Q: The target is the carboxypeptidase regulatory-like domain-containing protein from Eubacteriales, and the binder is a 94-residue minibinder.
Target sequence: MAYAVIKGLVRDTSRAPVREAVVILERLVPVYNEDLQEEDFSGVYLGHTLTNRYGEFCFPVSDRTSTYRIKVFDNGHGEGRLQ
Starting binder sequence: MKKKKLKGEPAPGKPEEDKPAVAKIDVSLDGKEVLSIELYEVETEEELRKIFKRFIDESDKEDFLRKLEEFYKEAKEKGEEGKFSIRILIEIYR

The two are predicted to dock like this:
């Protein structure tokens, strides 16, 4: 039995952890775009989390043959915060 | 049994070590790494629990254990023979 874990680490440019950044996990699925009359991709929400005090996040994923999108929202709570 | 030092120096002959990542993605901004992502292949429930244990500091333990049980059941149902083929797209919003 095998499954995947996605681990991440978010830092600012001073190498300080960014705490409580929102991280969203999506699975990309093909969809038809009627306006452009072409296939495109849409993100299906799977979950979200906040980075911990070390700037870390973790997602277990059960589908080992999918394309995932990870969206990281840097909220500027890092100790050496820069925008 | 040796006690691990916190000086950041690797200790030769470490009896236990974390499972190596099967893929790594590093994202840099102005030459500084701002996001590091590692993908791990986990073969046993024990390995999975070790990874999640590091992320269960003061979270709701009951809710976390329920989610872990569901994940384990899903992984078991998907079978063990398939190849690992995961692609990751990353978007960073500042």
């Amino acid at each position: 039995m095998a499954y995947a874990v996605i681990k991440g680490l978010v830092r600012d440019t001073s190498r300080a952890p960014v705490r409580e950044a929102v991280v969203i996990l999506e699975r990309l699925v093909p969809v038809y775009n009627e306006d452009l009359q072409e296939e495109d991709f849409s993100g299906v929400y799977l979950g979200h989390t906040l980075t911990n005090r070390y700037g870390e996040f973790c997602f277990p994923v059960s589908d080992r043959t999918s394309t995932y999108r990870i969206k990281v929202f840097d909220n500027g709570h890092g100790e050496g915060r820069l925008q | 049994m040796k006690k691990k030092k916190l000086k950041g120096e690797p200790a030769p002959g470490k009896p236990e070590e974390d499972k190596p990542a099967v893929a790594k993605i590093d994202v840099s901004l102005d030459g500084k790494e701002v996001l590091s992502i590692e993908l791990y292949e986990v073969e046993t429930e024990e390995e999975l629990r070790k990874i999640f244990k590091r992320f269960i500091d003061e979270s709701d333990k009951e809710d976390f254990l329920r989610k872990l049980e569901e994940f384990y059941k899903e992984a078991k149902e998907k079978g063990e023979e398939g190849k690992f083929s995961i692609r990751i797209l990353i978007e960073i919003y500042r």
Every structure here, and every verdict on binding, is computed from a predicted interface rather than measured. The starting binder is the first baseline. Leu89, in the binder's third strand, pairs through its backbone with the target's Tyr68 and Ile70, while its side chain lies against Arg69. Could Leu89Glu weaken the interaction with the target?

A: Unlikely; it is predicted to stay similar, so the baseline is unchanged. Glu89 keeps both backbone pairings, forms a salt bridge with the target's Arg69 and also reaches Leu28. The new charge pairing probably makes up for the greasy side chain that is lost.

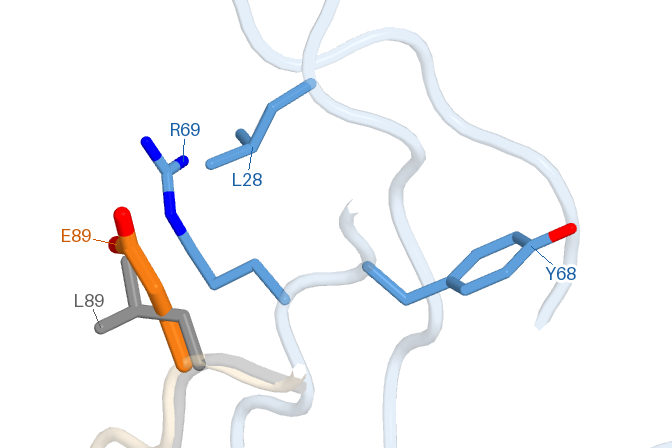
Leu89Glu, with the old side chain in gray, the new one in orange and the target's Leu28, Tyr68 and Arg69 in blue. Here and below, any dashes link polar atoms that lie close in one sampled model; the discussion ignores those that don't recur across predictions.

Q: Glu33 sits in the binder's second strand, only grazing the target's Arg11 and Asp12. True or false: Glu33Arg would boost the binder's affinity for the target.

A: False; predicted affinity goes down, and the baseline stays. Arg33 does gain contacts, lying against the target's Asp12, Val18 and Asp74 and forming a salt bridge with Asp74. Meanwhile the binder's Leu35 loses its contact with the target's Val72. That loss may contribute, but the contacts don't really explain why a mutant with a new salt bridge does worse.

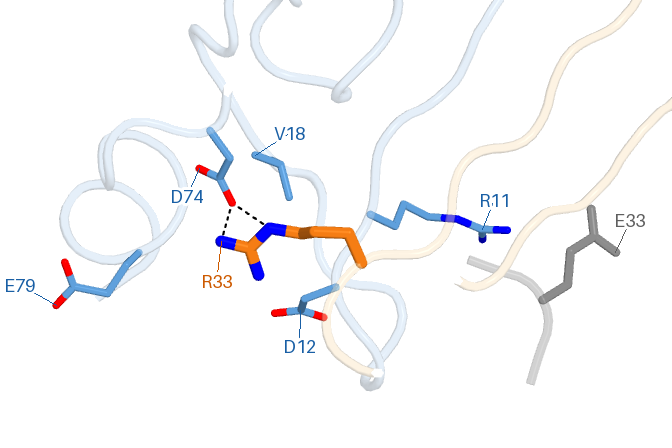
Glu33Arg, with the old binder laid onto the new pose, near the target's Arg11, Asp12, Val18, Asp74 and Glu79.

Q: The next mutant carries four edits: Phe55Val, Phe64Lys, Phe84Leu and Ile90Val. Phe55, in the second helix, covers the target's Lys7, Glu56, Phe57 and Cys58. Phe64, in the third helix, has no lasting target contact. Phe84, in a loop, touches Ala4 and Arg64, and Ile90, in the third strand, just brushes Ile70. Explain what the four together do to the binding of the binder.

A: Together they are predicted to enhance it, so all four carry forward into a new baseline. Val55 still covers Glu56, Phe57 and Cys58, gives up Lys7, and its backbone now hydrogen-bonds to the target's Asn52. Lys64 comes near Thr49, Leu84 keeps Arg64 but not Ala4, and Val90 behaves as Ile90 did. Since the edits arrived together, none can be singled out for the gain.

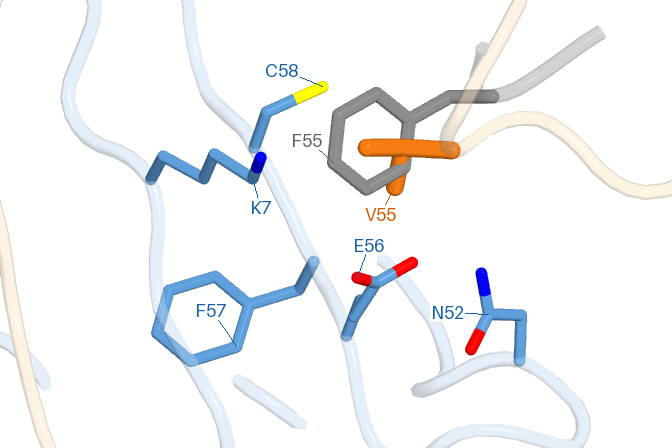
Phe55Val, one of the four edits, beside the target's Lys7, Asn52, Glu56, Phe57 and Cys58.

Q: Ala75, in the third helix, rests against the target's Tyr3. Could Ala75Leu weaken the interaction with the target?

A: Yes, it likely weakens it, and the baseline stays. Leu75 touches Ser62 as well as Tyr3, and the binder's Ser85 gains a backbone pairing with the target's Ser66. But Leu68, in the same helix as residue 75, loses its contact with Pro60. The bulkier side chain may be crowding the helix out of its best position.

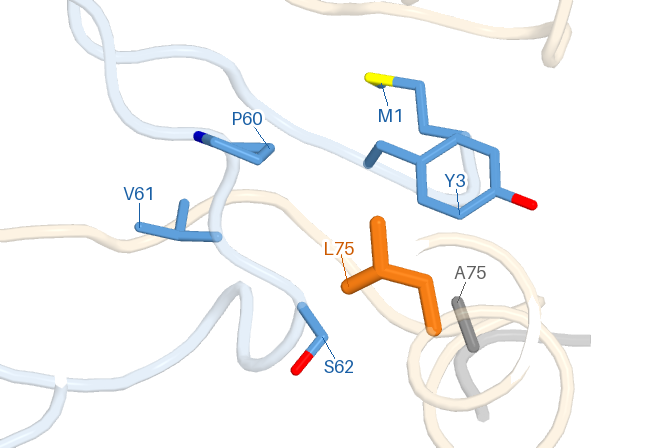
Ala75Leu, with the target's Met1, Tyr3, Pro60, Val61 and Ser62.

Q: Another mutant has four edits: Lys32Val, Phe52Tyr, Glu81Ser and Ser85Arg. Lys32, in the second strand, touches the target's Thr13. Phe52, in the second helix, covers Val5, Cys58, Phe59 and Pro60. Glu81, in a loop, grazes Arg64, and Ser85, in the same loop, pairs with Arg64 through its backbone and leans on Thr65. True or false: this set would boost the binder's affinity for the target.

A: False; predicted affinity stays about level, and none of the four is kept. Val32 adds contact with Arg15, and Arg85 adds a backbone pairing with Ser66. Tyr52, however, holds only Cys58 and Pro60, while Ser81 touches Arg64 as lightly as before. Gains and losses may cancel, though the set can't show what each edit does alone.

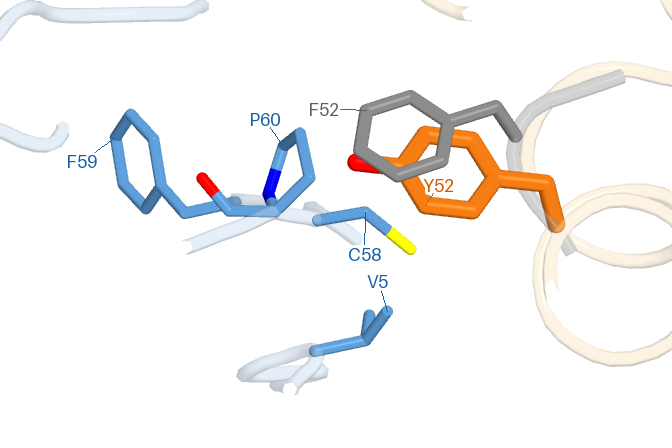
Phe52Tyr, one of the four edits, beside the target's Val5, Cys58, Phe59 and Pro60.

Q: Tyr40, in the second strand, pairs with the target's Val5 through its backbone and lays its side chain on Lys7. Explain what Tyr40Met does to the binding of the binder.

A: It is predicted to leave binding essentially unchanged, so the baseline keeps Tyr40. Met40 makes the same backbone pairing and still covers Lys7. Elsewhere, the binder's Ile37 reaches the target's Phe57 and Ser85 pairs with Ser66, with no clear benefit. A long, flexible, greasy side chain seems able to stand in for the aromatic ring here.

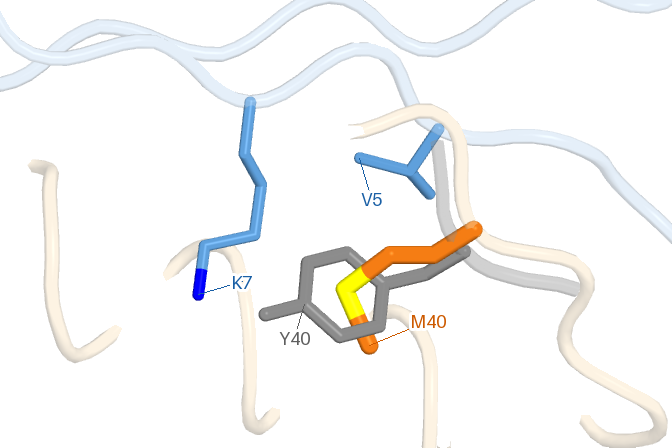
Tyr40Met, with the target's Val5 and Lys7.

Q: Glu43 lies in the loop just after the second strand, in slight contact with the target's Met1 and Tyr3. Could Glu43Ser weaken the interaction with the target?

A: Unlikely; the prediction is that it stays similar, and the baseline is kept. Ser43 makes equally slight contacts, with Ala2 added to Met1 and Tyr3. A side chain that does so little at the interface probably has little to lose.

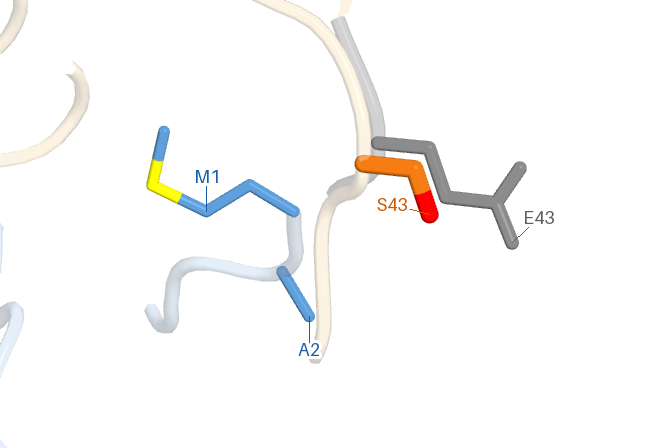
Glu43Ser, with the target's Met1 and Ala2.

Q: Leu48, in the second helix, lightly touches the target's Val5 and Pro60. True or false: Leu48Ala would boost the binder's affinity for the target.

A: True; predicted affinity goes up, and Leu48Ala joins the baseline. Ala48 itself only grazes Val5, but the binder's Tyr72 now reaches Pro60. Trimming the side chain may make room for that ring.

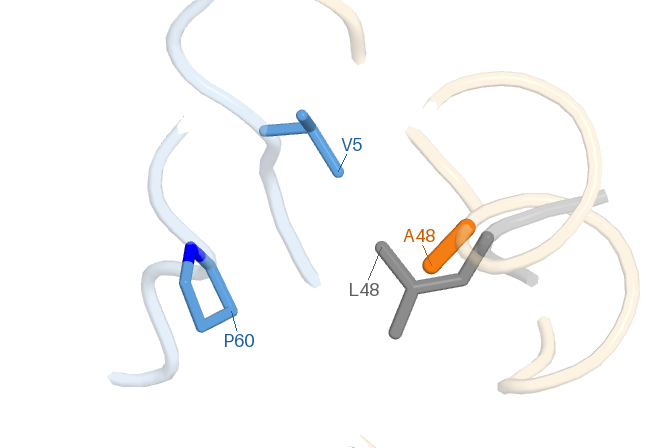
Leu48Ala, with the target's Val5 and Pro60.

Q: Position 55 comes up again, now by itself. Val55 covers the target's Lys7, Glu56, Phe57 and Cys58 in this baseline, and its backbone hydrogen-bonds to Asn52. Explain what Val55Phe, a return to the starting residue, does to the binding of the binder.

A: It is predicted to impair binding, so Val55 stays. Phe55 touches the same four residues, but the hydrogen bond to Asn52 is gone. New contacts elsewhere, Ile37 with Phe57 and Ser85 with Ser66, don't make up for it. The larger ring may hold the helix a little too far off for that bond. This also suggests that Phe55Val helped within the earlier set of four, without showing how much.

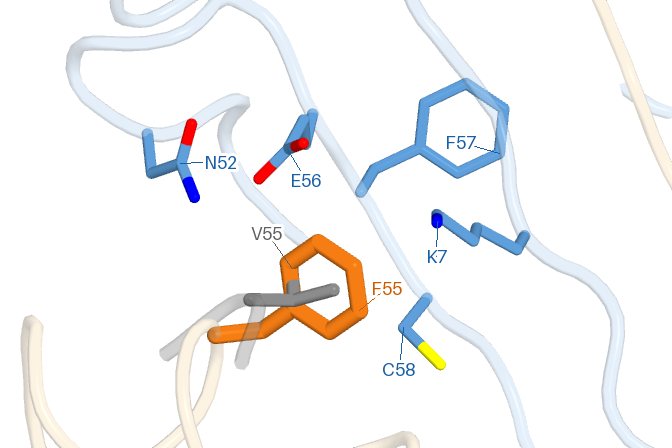
Val55Phe, with the target's Lys7, Asn52, Glu56, Phe57 and Cys58.

Q: Phe52 still covers the target's Val5, Cys58, Phe59 and Pro60. Could Phe52Leu weaken the interaction with the target?

A: Yes, it likely weakens it, and the baseline keeps Phe52. Leu52 holds on to Cys58 alone, and the binder's Tyr72 loses Pro60. A new salt bridge between the binder's Asp57 and the target's Arg53 doesn't compensate. Leucine is probably too small to cover this greasy patch as the aromatic ring does.

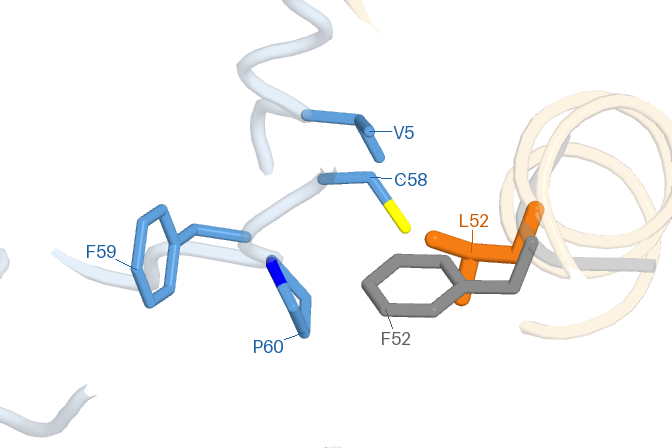
Phe52Leu, with the target's Val5, Cys58, Phe59 and Pro60.

Q: Val42, at the end of the second strand, pairs with the target's Tyr3 through its backbone and touches Tyr3 and Val5 with its side chain. True or false: Val42Phe would boost the binder's affinity for the target.

A: True; predicted affinity rises, and Val42Phe joins the baseline. Phe42 keeps the backbone pairing and the contact with Val5, while the binder's Glu45 takes over against Tyr3. Yet Ile51 loses Val5, and Gly82 loses a backbone hydrogen bond to Arg64. The larger greasy surface may help, but the contacts alone don't account for the gain.

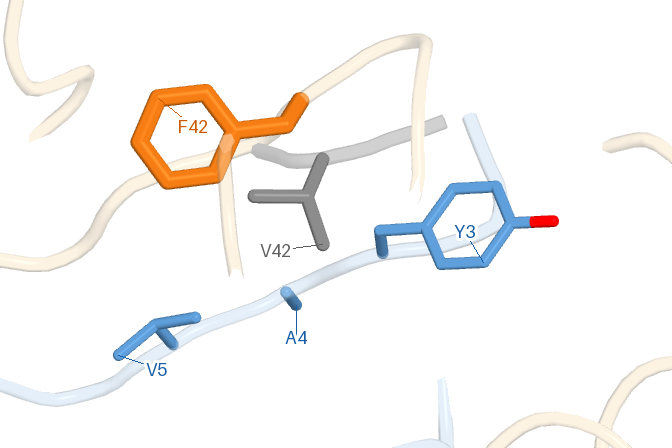
Val42Phe, with the target's Tyr3, Ala4 and Val5.

Q: Ser85Arg returns as a single edit. In this baseline Ser85 pairs with the target's Arg64 through its backbone. Explain what the edit does to the binding of the binder.

A: It is predicted to leave binding about the same, so Ser85 stays. Arg85 keeps that pairing, adds one with Ser66 and lies against Thr65, and the binder's Lys76 touches Met1. Placing a positive charge near the target's Arg64 may offset those additions.

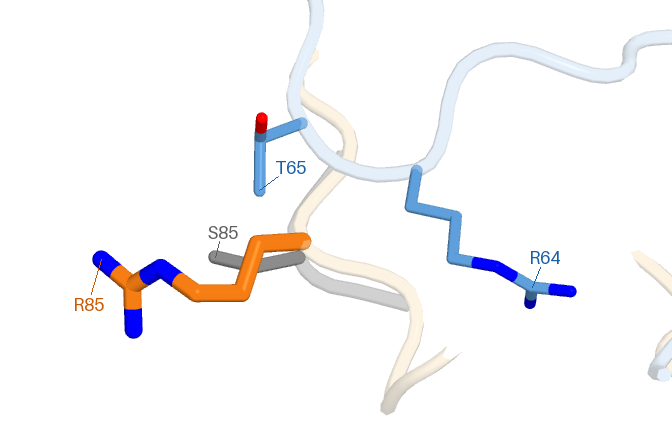
Ser85Arg, with the target's Arg64 and Thr65.

Q: Asp57 is in the loop after the second helix, with no lasting contact with the target. Could Asp57Ser weaken the interaction with the target?

A: Unlikely; it is predicted to stay similar, and the baseline is unchanged. Ser57 makes no lasting contact either, which fits a position that plays little direct part in the interface.

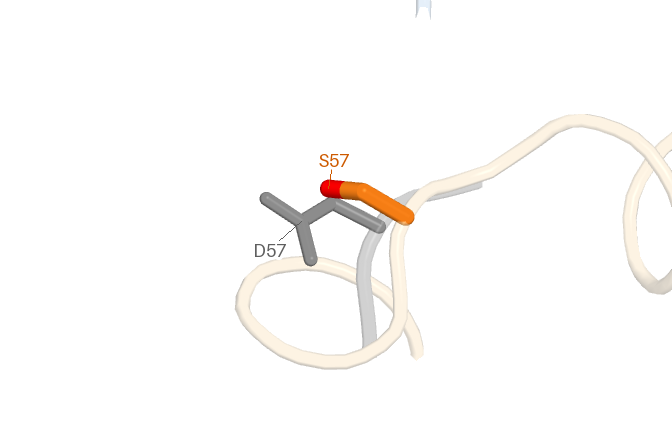
Asp57Ser, where no target residue is close enough to be drawn.

Q: Ser36, in the middle of the second strand, pairs with the target's Leu9 through its backbone. True or false: Ser36Val would boost the binder's affinity for the target.

A: False; predicted affinity stays about level, and the baseline keeps Ser36. Val36 makes the same pairing, and the only other change is that the binder's Lys76 touches Met1. The backbone seems to do the work here, whichever of these side chains it carries.

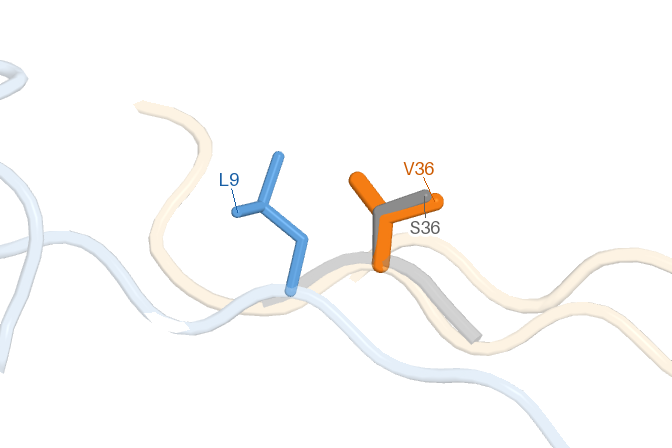
Ser36Val, with the target's Leu9.

Q: Tyr72, in the third helix, lies against the target's Tyr3 and Pro60, and its side chain hydrogen-bonds to the backbone of Ala4. Explain what Tyr72Ser does to the binding of the binder.

A: It is predicted to impair binding, so Tyr72 stays. Ser72 contacts Tyr3 and hydrogen-bonds to it, but Pro60 and the bond to Ala4 are lost. A new backbone pairing between Ser85 and Ser66 doesn't rescue the mutant. Serine is polar but probably too short to replace a ring that also carries a hydroxyl.

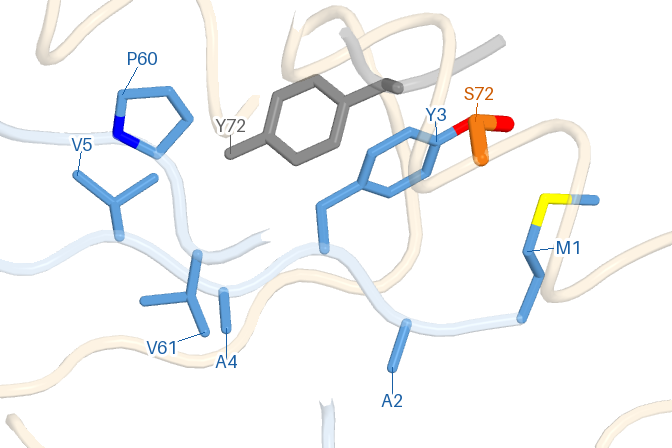
Tyr72Ser, with the target's Met1, Ala2, Tyr3, Ala4, Val5, Pro60 and Val61.

Q: Met1, at the binder's flexible start, has no lasting contact with the target. Could Met1His weaken the interaction with the target?

A: Unlikely; the prediction is that it stays similar, and Met1 is kept. His1 finds no lasting contact either, so there is little at the interface for the edit to change.

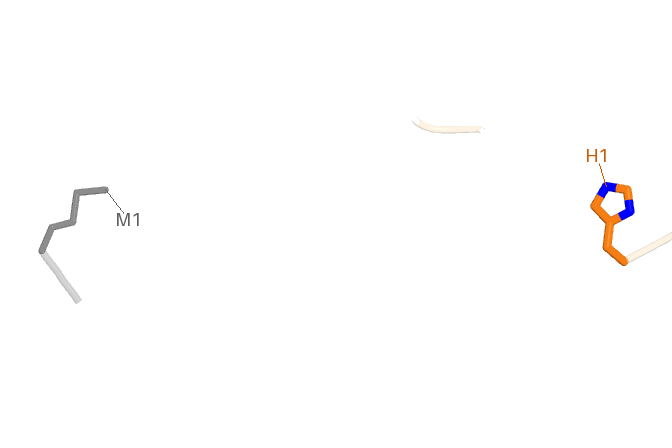
Met1His, with the old binder laid onto the new pose and no target residue close enough to be drawn.

Q: Which design ends up best, and what does this target want from a binder?

A: The best is the baseline carrying Phe55Val, Phe64Lys, Phe84Leu, Ile90Val, Leu48Ala and Val42Phe. It is predicted to bind far better than the starting design.
Final binder sequence: MKKKKLKGEPAPGKPEEDKPAVAKIDVSLDGKEVLSIELYEFETEEEARKIFKRVIDESDKEDKLRKLEEFYKEAKEKGEEGKLSIRILVEIYR

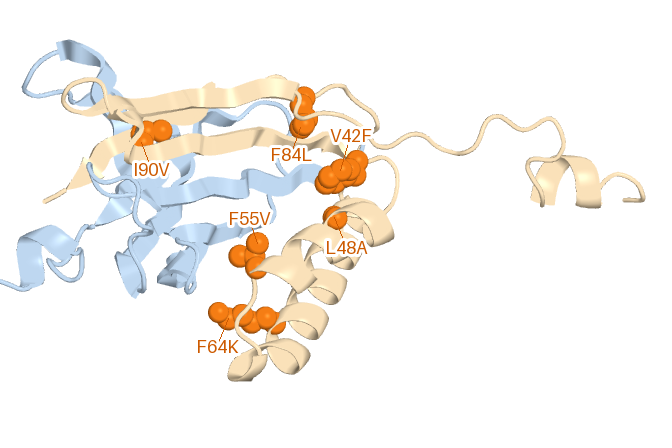
The whole final complex, with the target in pale blue, the binder in pale orange and the side chains that differ from the start as orange spheres.

The predictions favor a binder that offers two strands and a greasy helical face. Residues 34 to 42 of the binder pair, at every second position, with the target's strand from Arg11 back to Tyr3, and residues 87 to 93 do the same along Ser66 to Asp74. Because the backbone makes these pairings, side chains at 36, 40 and 89 can vary: each edit tried there left the prediction about level. Position 42 favors phenylalanine over valine.

The helices should cover the greasy patch around the target's Val5, Cys58 and Pro60. Position 52 favors an aromatic ring: leucine does worse, while tyrosine was tried only within a set that came out level. Position 72 favors tyrosine, which combines a ring with a hydrogen bond. Position 55 favors valine over phenylalanine, 48 favors alanine over leucine, and 75 favors alanine over leucine, so bigger is not always better.

What to avoid is extra bulk at 55 and 75, small replacements at 52 and 72, and arginine at 33, even though it gains a salt bridge there. Edits at 1, 43, 57 and 85 changed little. The separate effects of the edits at 64, 84 and 90 remain unknown, because they were only tried together.